Student: A tyrosine juts from an exposed strand of our target, a universal stress protein family member from Nitrosocosmicus, and a 66-residue minibinder lies alongside it.

The target is: MYKDLNISRILVGIDGSEYSIRALEFSKNLAHKYNSQIIAFTAFNIPDMYKIFEKREEDYNTISIEKEIRELKILLSNLTKKAIEEGINLKSVFYDTKLTPDLAMTEYAESEGVNHIVIGYRGRSFENLLIGNIATSIVKISKCSVTIIK

The starting binder is: MERLRRRFPLEYGRYLDFELRRINGDRYVLRIYFEDEDIYYIFRFVGTLEEVEERAEEILEFYSKQ

The predicted pose of the binder on its target:
């Protein structure tokens, strides 16, 4: 007799798309069943990103990437607050790295003892397009189980 | 691979955690961990020992002035 999967720590990719939010909602159902921690994970690469986080709201320029990062920071904060209200153990992570998203997620998963990854089939850049290249790469290189939400 | 970790205190009970790991030769991965407003930030940088040490000092100086 061998043990069932122990899903104690779930990594969920968050990029602001509806696909990533559906992936998070699926992960909450898993977390309820397995009493798991959810890690809401976002990766970006911007020179001196730490300075962007300290900018005042009125100092943010109209450059799309800085606005996008601020919106994602706000989203992660709201997800954490909502998880507390729902009694869900959720941790939000913002990972500043030159790694591609697939490598950033799988590197983080391995280093932090993640044993399940949940991702949307499409990302923010491909919202209305059929795409699966990043999701396929994660499935290929991940050392833990992966759920893809379509 | 061996990892070196150091923690530097900041004001208001916050910390910067530095993790340095050697990949090979003179190539290192520096990770800097910072928690603020319930978000965990990780800053990852790869470079020579001199480059990653310079980056660590730069980030420490920035947050020490806040």

How do they meet?

Tutor: Every structure and outcome here is a computer prediction of binding, with nothing measured. The binder's fourth strand pairs with the backbone of target S92, F94 and D96, beside that tyrosine, Y95. The binder's helix leans on target Y50. Each variant builds on the current lead, initially this design, and replaces it only by ranking better.

Student: What does Y41->P + F62->L do?

Tutor: It ranks far worse, with no reliable placement. Strand residue Y41 was touching target F53 and F94, and helix residue F62 target Y50, K51 and E54. Proline may distort the pairing strand, though leucine's effect cannot be separated out.

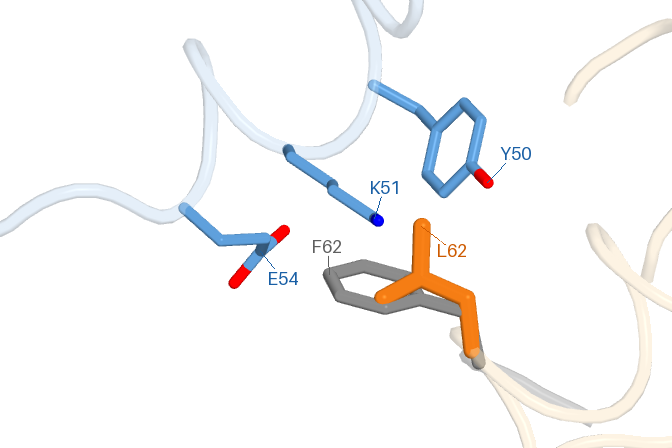
F62->L, overlaid on the earlier pose near target Y50, K51 and E54, with the old side chain gray, the new orange and target residues blue. Here and below, any dashes link polar atoms that lie close in one sampled model; the discussion ignores those that don't recur across predictions.

Student: And Y40->M + R44->Q?

Tutor: This ranks worse, and its docking is uncertain. On the pairing strand, Y40 covered target K91 and V93, while R44 lay along target Y95, T97 and L99 and formed a salt bridge with E107. Glutamine lacks that charge, which may contribute.

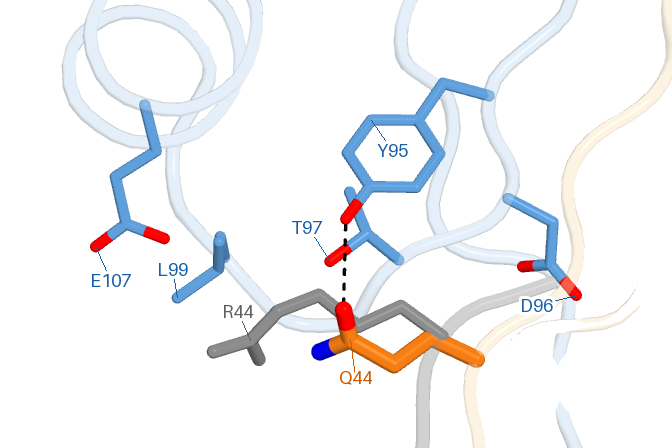
R44->Q beside target Y95, T97, L99 and E107.

Student: How about D38->A + R55->M?

Tutor: The pair ranks far worse, leaving no trustworthy pose. Loop residue D38 rested on target T80, and helix residue R55 paired with target D48. Either loss could matter.

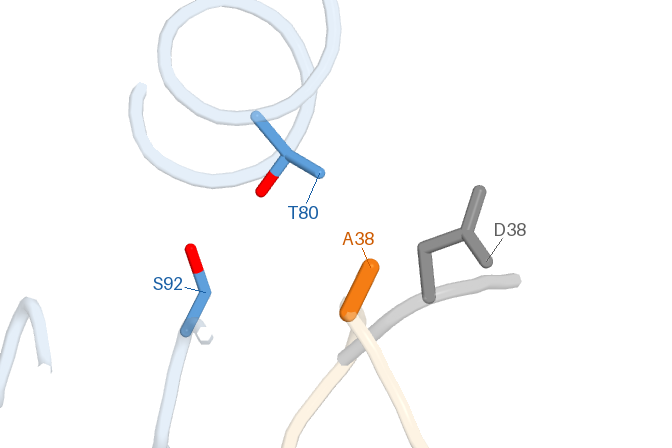
D38->A, overlaid on the earlier pose near target T80 and S92.

Student: What of Y40->E + I59->Y + F62->Y?

Tutor: It ranks better and becomes the current lead. E40 keeps the backbone pairing and adds a salt bridge to target K91, a plausible gain. Helix positions 59 and 62 move from target Y50 to I52, but no change can be credited alone.

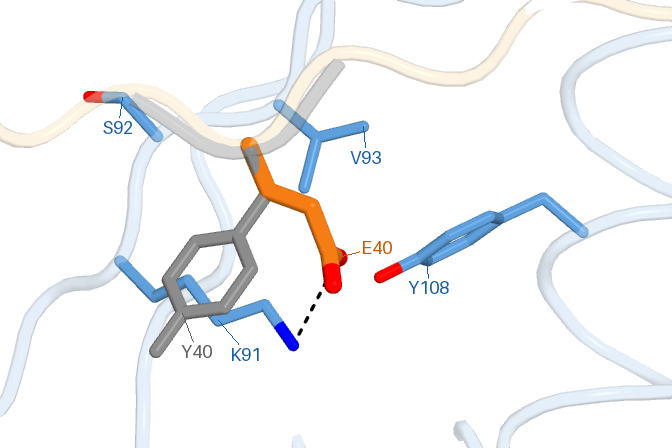
Y40->E beside target K91, S92 and V93.

Student: And R31->F + Y62->I + Y63->A?

Tutor: That ranks worse, and the binder shifts. On the third strand, R31 had a hydrogen bond to target Y95 and a salt bridge to E107; phenylalanine can make neither. Position 62 trades target I52 for Y50, while 63 has no lasting contact either way.

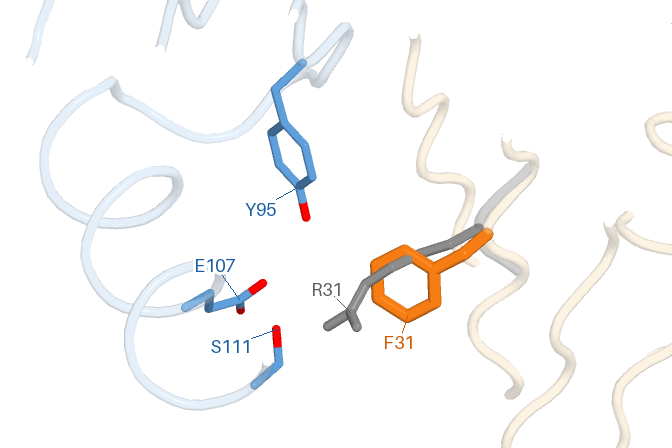
R31->F near target Y95, E107 and S111.

Student: What about R21->L?

Tutor: The ranking is about the same, so the lead stays. This second-strand arginine only grazed target E107, and leucine finds no steady partner.

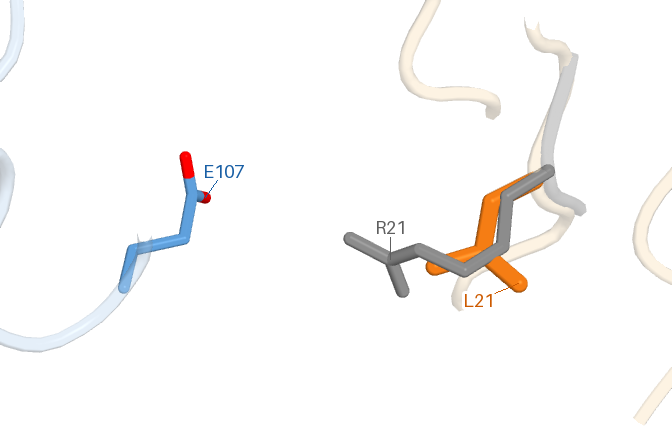
R21->L near target E107.

Student: And E37->L?

Tutor: It ranks better and is carried forward. The loop glutamate had no stable contact, and leucine merely brushes target S77. Binder R31 gains a hydrogen bond to target S111, but the contacts don't clearly explain the gain.

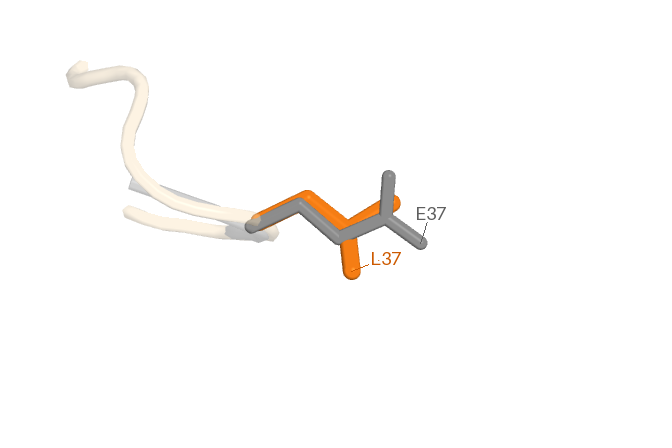
E37->L, with no target residue close enough to draw.

Student: How does L37->D + F43->H fare?

Tutor: This variant ranks better and takes the lead. Position 37 still just skims target S77. On the pairing strand, F43 leaned against target D96; histidine keeps that contact and adds a hydrogen bond. A polar ring plausibly suits the carboxylate, although the changes are not separated. Binder R31 also switches its hydrogen bond from target S111 to Y95.

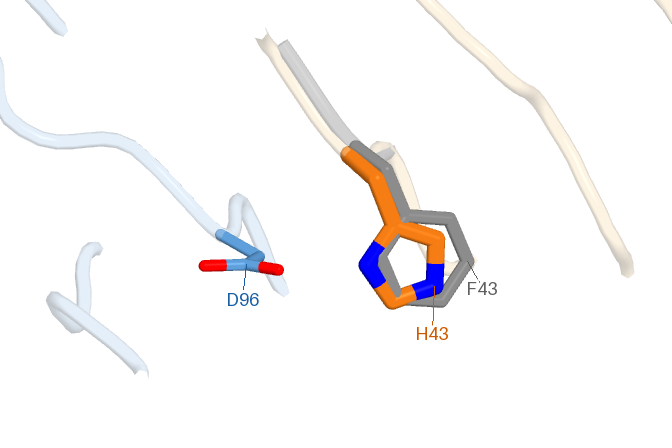
F43->H beside target D96.

Student: What about I39->V + E40->G?

Tutor: It ranks far worse and cannot be placed with confidence. Strand residue I39 nestled among target K73, L76, S77 and S92, and valine is shorter. Glycine removes the charge that paired with target K91 and probably loosens the strand.

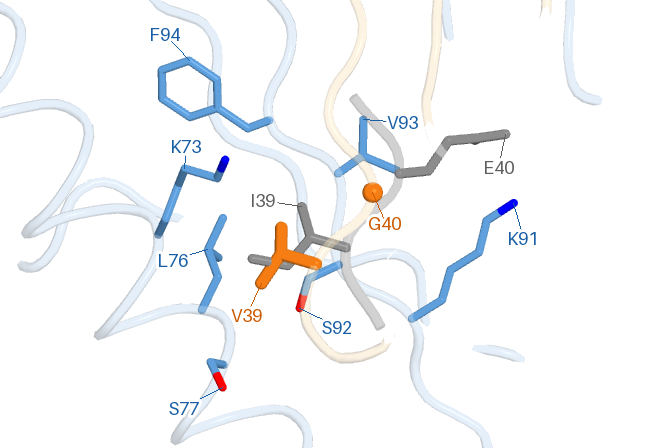
I39->V + E40->G near target K73, L76, K91 and S92.

Student: And D38->G + Y41->W?

Tutor: Together they rank better, and both are kept. Tryptophan retains tyrosine's contacts with target K73 and F94 and also reaches I69. Where D38 rested on target T80, G38 makes a backbone hydrogen bond, and binder D37 now bonds to target S77. Both the larger ring and a more pliable loop may help.

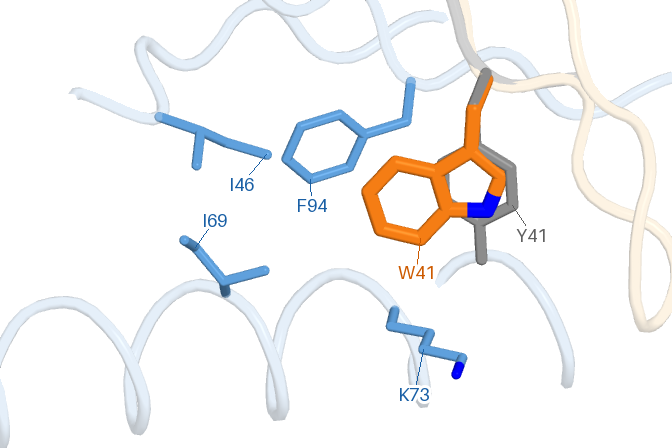
Y41->W among target I46, I69, K73 and F94.

Student: What does Y62->F do?

Tutor: It ranks about level, so tyrosine stays. Either ring covers target M49, Y50, F53 and E54, and F62 adds a backbone hydrogen bond to Y50. The hydroxyl looks dispensable.

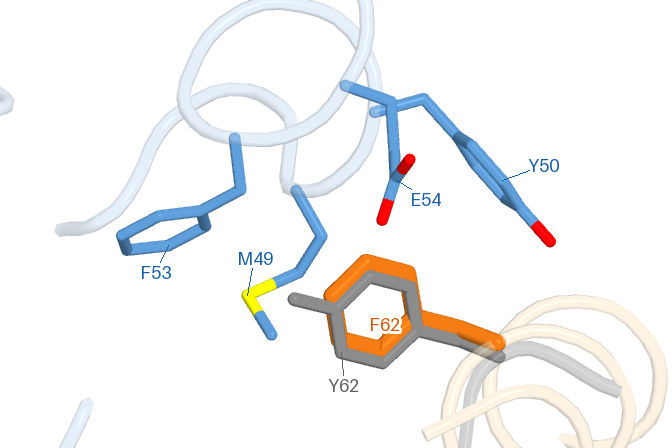
Y62->F against target M49, Y50, F53 and E54.

Student: And Y59->R + Y62->S?

Tutor: This one ranks worse. Y59 lay against target M49, whereas arginine sits near the similarly charged target K51. Serine gives up the whole patch that Y62 covered. Repulsion and lost packing are both plausible causes.

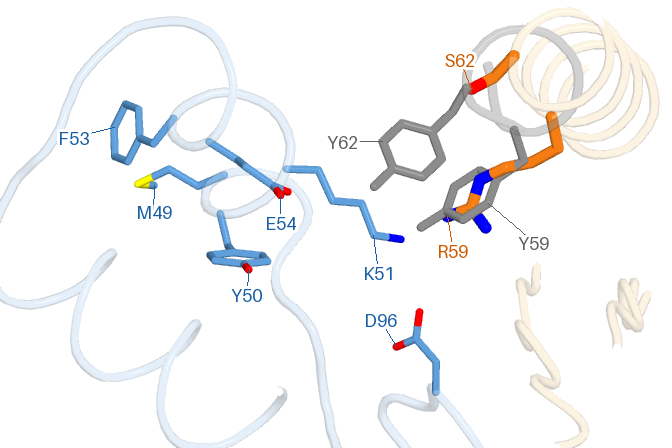
Y59->R + Y62->S near target M49, Y50, K51 and F53.

Student: How about R31->D + I39->V + E61->D?

Tutor: The trio ranks far worse. Aspartate at 31 loses target Y95 and E107, and valine loses target K73. On the helix, D61 turns a faint contact with target Y50 into a hydrogen bond. Reversing the charge that paired with E107 is a likely cost, though it isn't isolated.

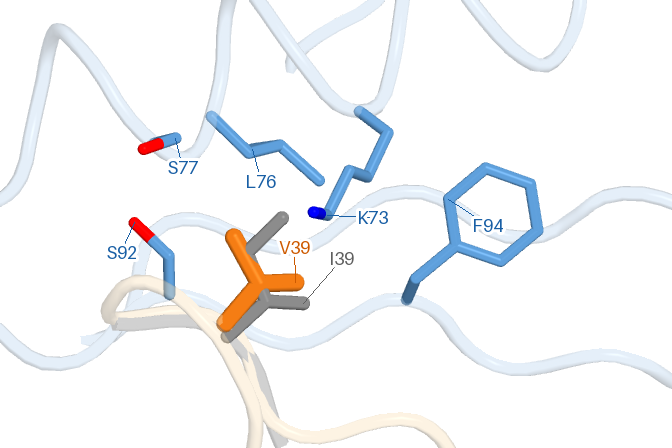
I39->V near target K73, L76, S77 and S92.

Student: What of I42->E + H43->Y + Y59->K?

Tutor: It ranks far worse. Mid-strand, I42 sat against target V93, Y95 and Y108, a largely hydrophobic surface that should suit a charge poorly; of these, glutamate keeps only Y95. Y43 loses the hydrogen bond to target D96, and K59 leaves target M49 to pair with D96. Binder R44's backbone pairing also breaks.

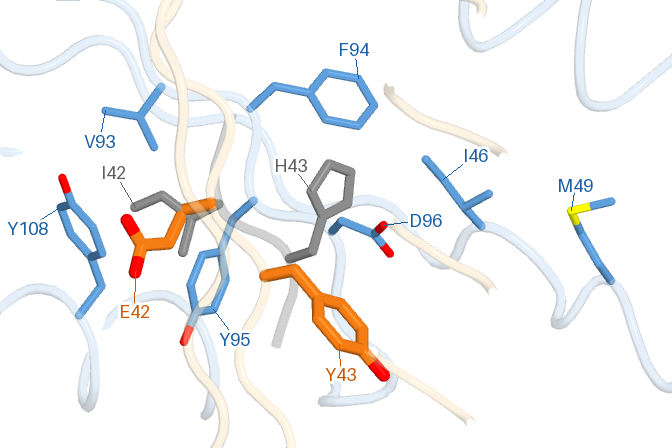
I42->E + H43->Y near target V93, Y95, D96 and Y108.

Student: And I39->V + H43->Y?

Tutor: That ranks far worse too. Valine again lets go of target K73. Tyrosine still touches target D96 but loses the hydrogen bond and M49, and the binder's helix loses contact with target M49 and Y50. The bigger ring may fit badly where histidine sat.

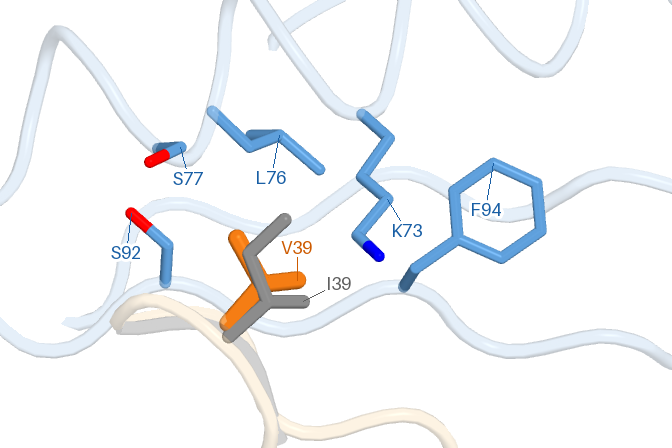
I39->V beside target K73, L76, S77 and S92.

Student: What about E58->Q + Y59->R?

Tutor: These helix changes rank worse. E58 had only a glancing contact with target Y50, which glutamine drops. Arginine again exchanges target M49 for a place near K51, suggesting repulsion, and the binder loop loses its backbone bonds to target S77 and T80.

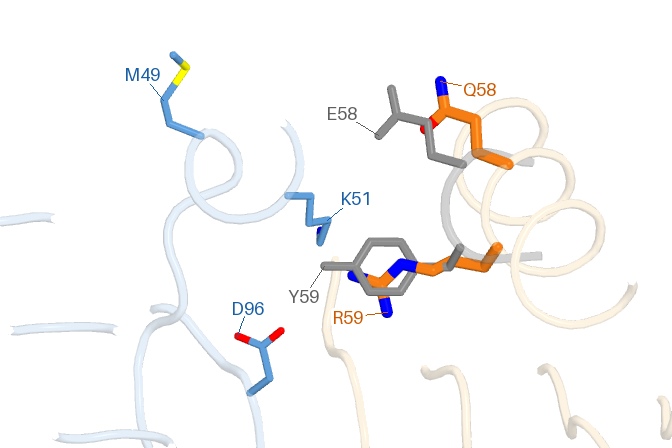
E58->Q + Y59->R near target M49, K51 and D96.

Student: And R31->K?

Tutor: The ranking hardly moves, and arginine stays. Lysine keeps the salt bridge to target E107 without the hydrogen bond to Y95, so charge seems to be what counts.

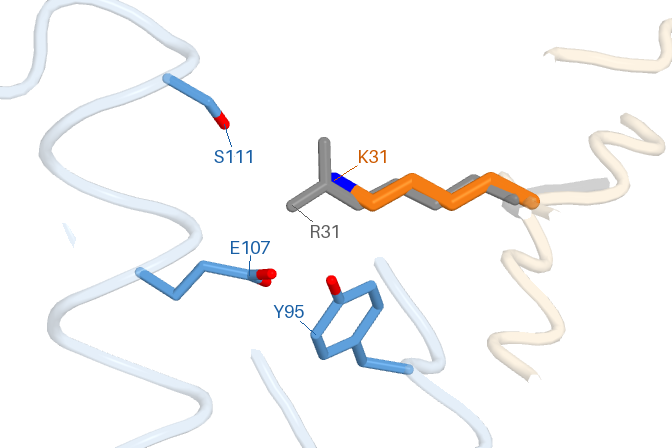
R31->K near target Y95, E107 and S111.

Student: How does Y33->S + I39->V + Y62->F fare?

Tutor: It ranks roughly even with the current lead and isn't adopted. Third-strand Y33 scarcely reached target E112, so serine loses little, and F62 keeps most of its patch. Valine loses target K73, though new salt bridges, binder D36 to target K73 and binder R31 to target E112, may compensate. Since valine is tolerable here, its earlier companions probably contributed to those large drops.

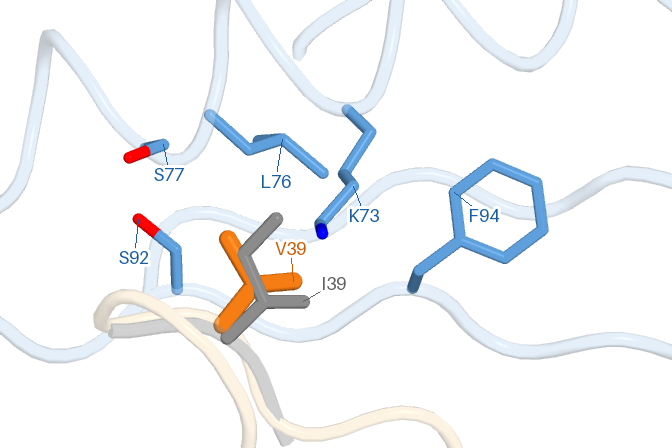
I39->V among target K73, L76, S77 and S92.

Student: And I39->L + Y63->I?

Tutor: This ranks far worse. Leucine trades target S77 for F94, and the neighbouring loop loses its hydrogen bonds to target S77 and T80. Helix position 63 goes from brushing target M49 to resting on F53. Leucine's different branching may unsettle the loop, but either change could be responsible.

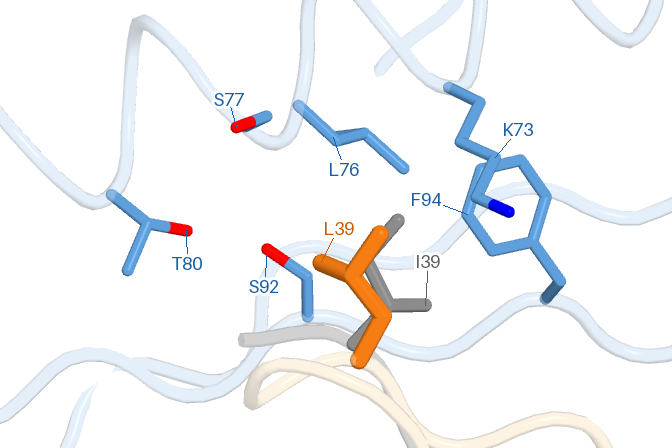
I39->L near target L76, S77, T80 and F94.

Student: Which design comes out best overall?

Tutor: The one carrying E37->D + D38->G + Y40->E + Y41->W + F43->H + I59->Y + F62->Y. It ranks far better than the start, with a confidently predicted interface.

Its sequence is: MERLRRRFPLEYGRYLDFELRRINGDRYVLRIYFEDDGIEWIHRFVGTLEEVEERAEEYLEYYSKQ

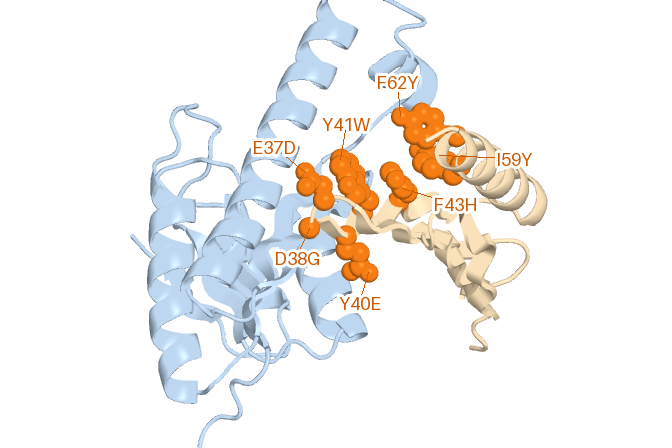
The final complex, with the target pale blue, the binder pale orange and side chains that differ from the start as orange spheres.

Student: So what does this target want?

Tutor: The predictions favor a binder strand paired along target S92 to D96. It carries isoleucine at 39 against target L76, glutamate at 40 for target K91, a large aromatic at 41 by target F94, a hydrophobic residue at 42 against target Y95 and Y108, and histidine at 43 for target D96. Positive charges at binder 31 and 44 meet target E107, an aspartate-glycine loop at 37 and 38 bonds to target S77 and T80, and helix aromatics at 59 and 62 cover the patch around target M49.

They disfavor proline or glycine within the pairing strand, acids at 31 or 42, tyrosine at 43, positive charge at 59 and losing the ring at 62, although these warnings all come from variants with combined changes.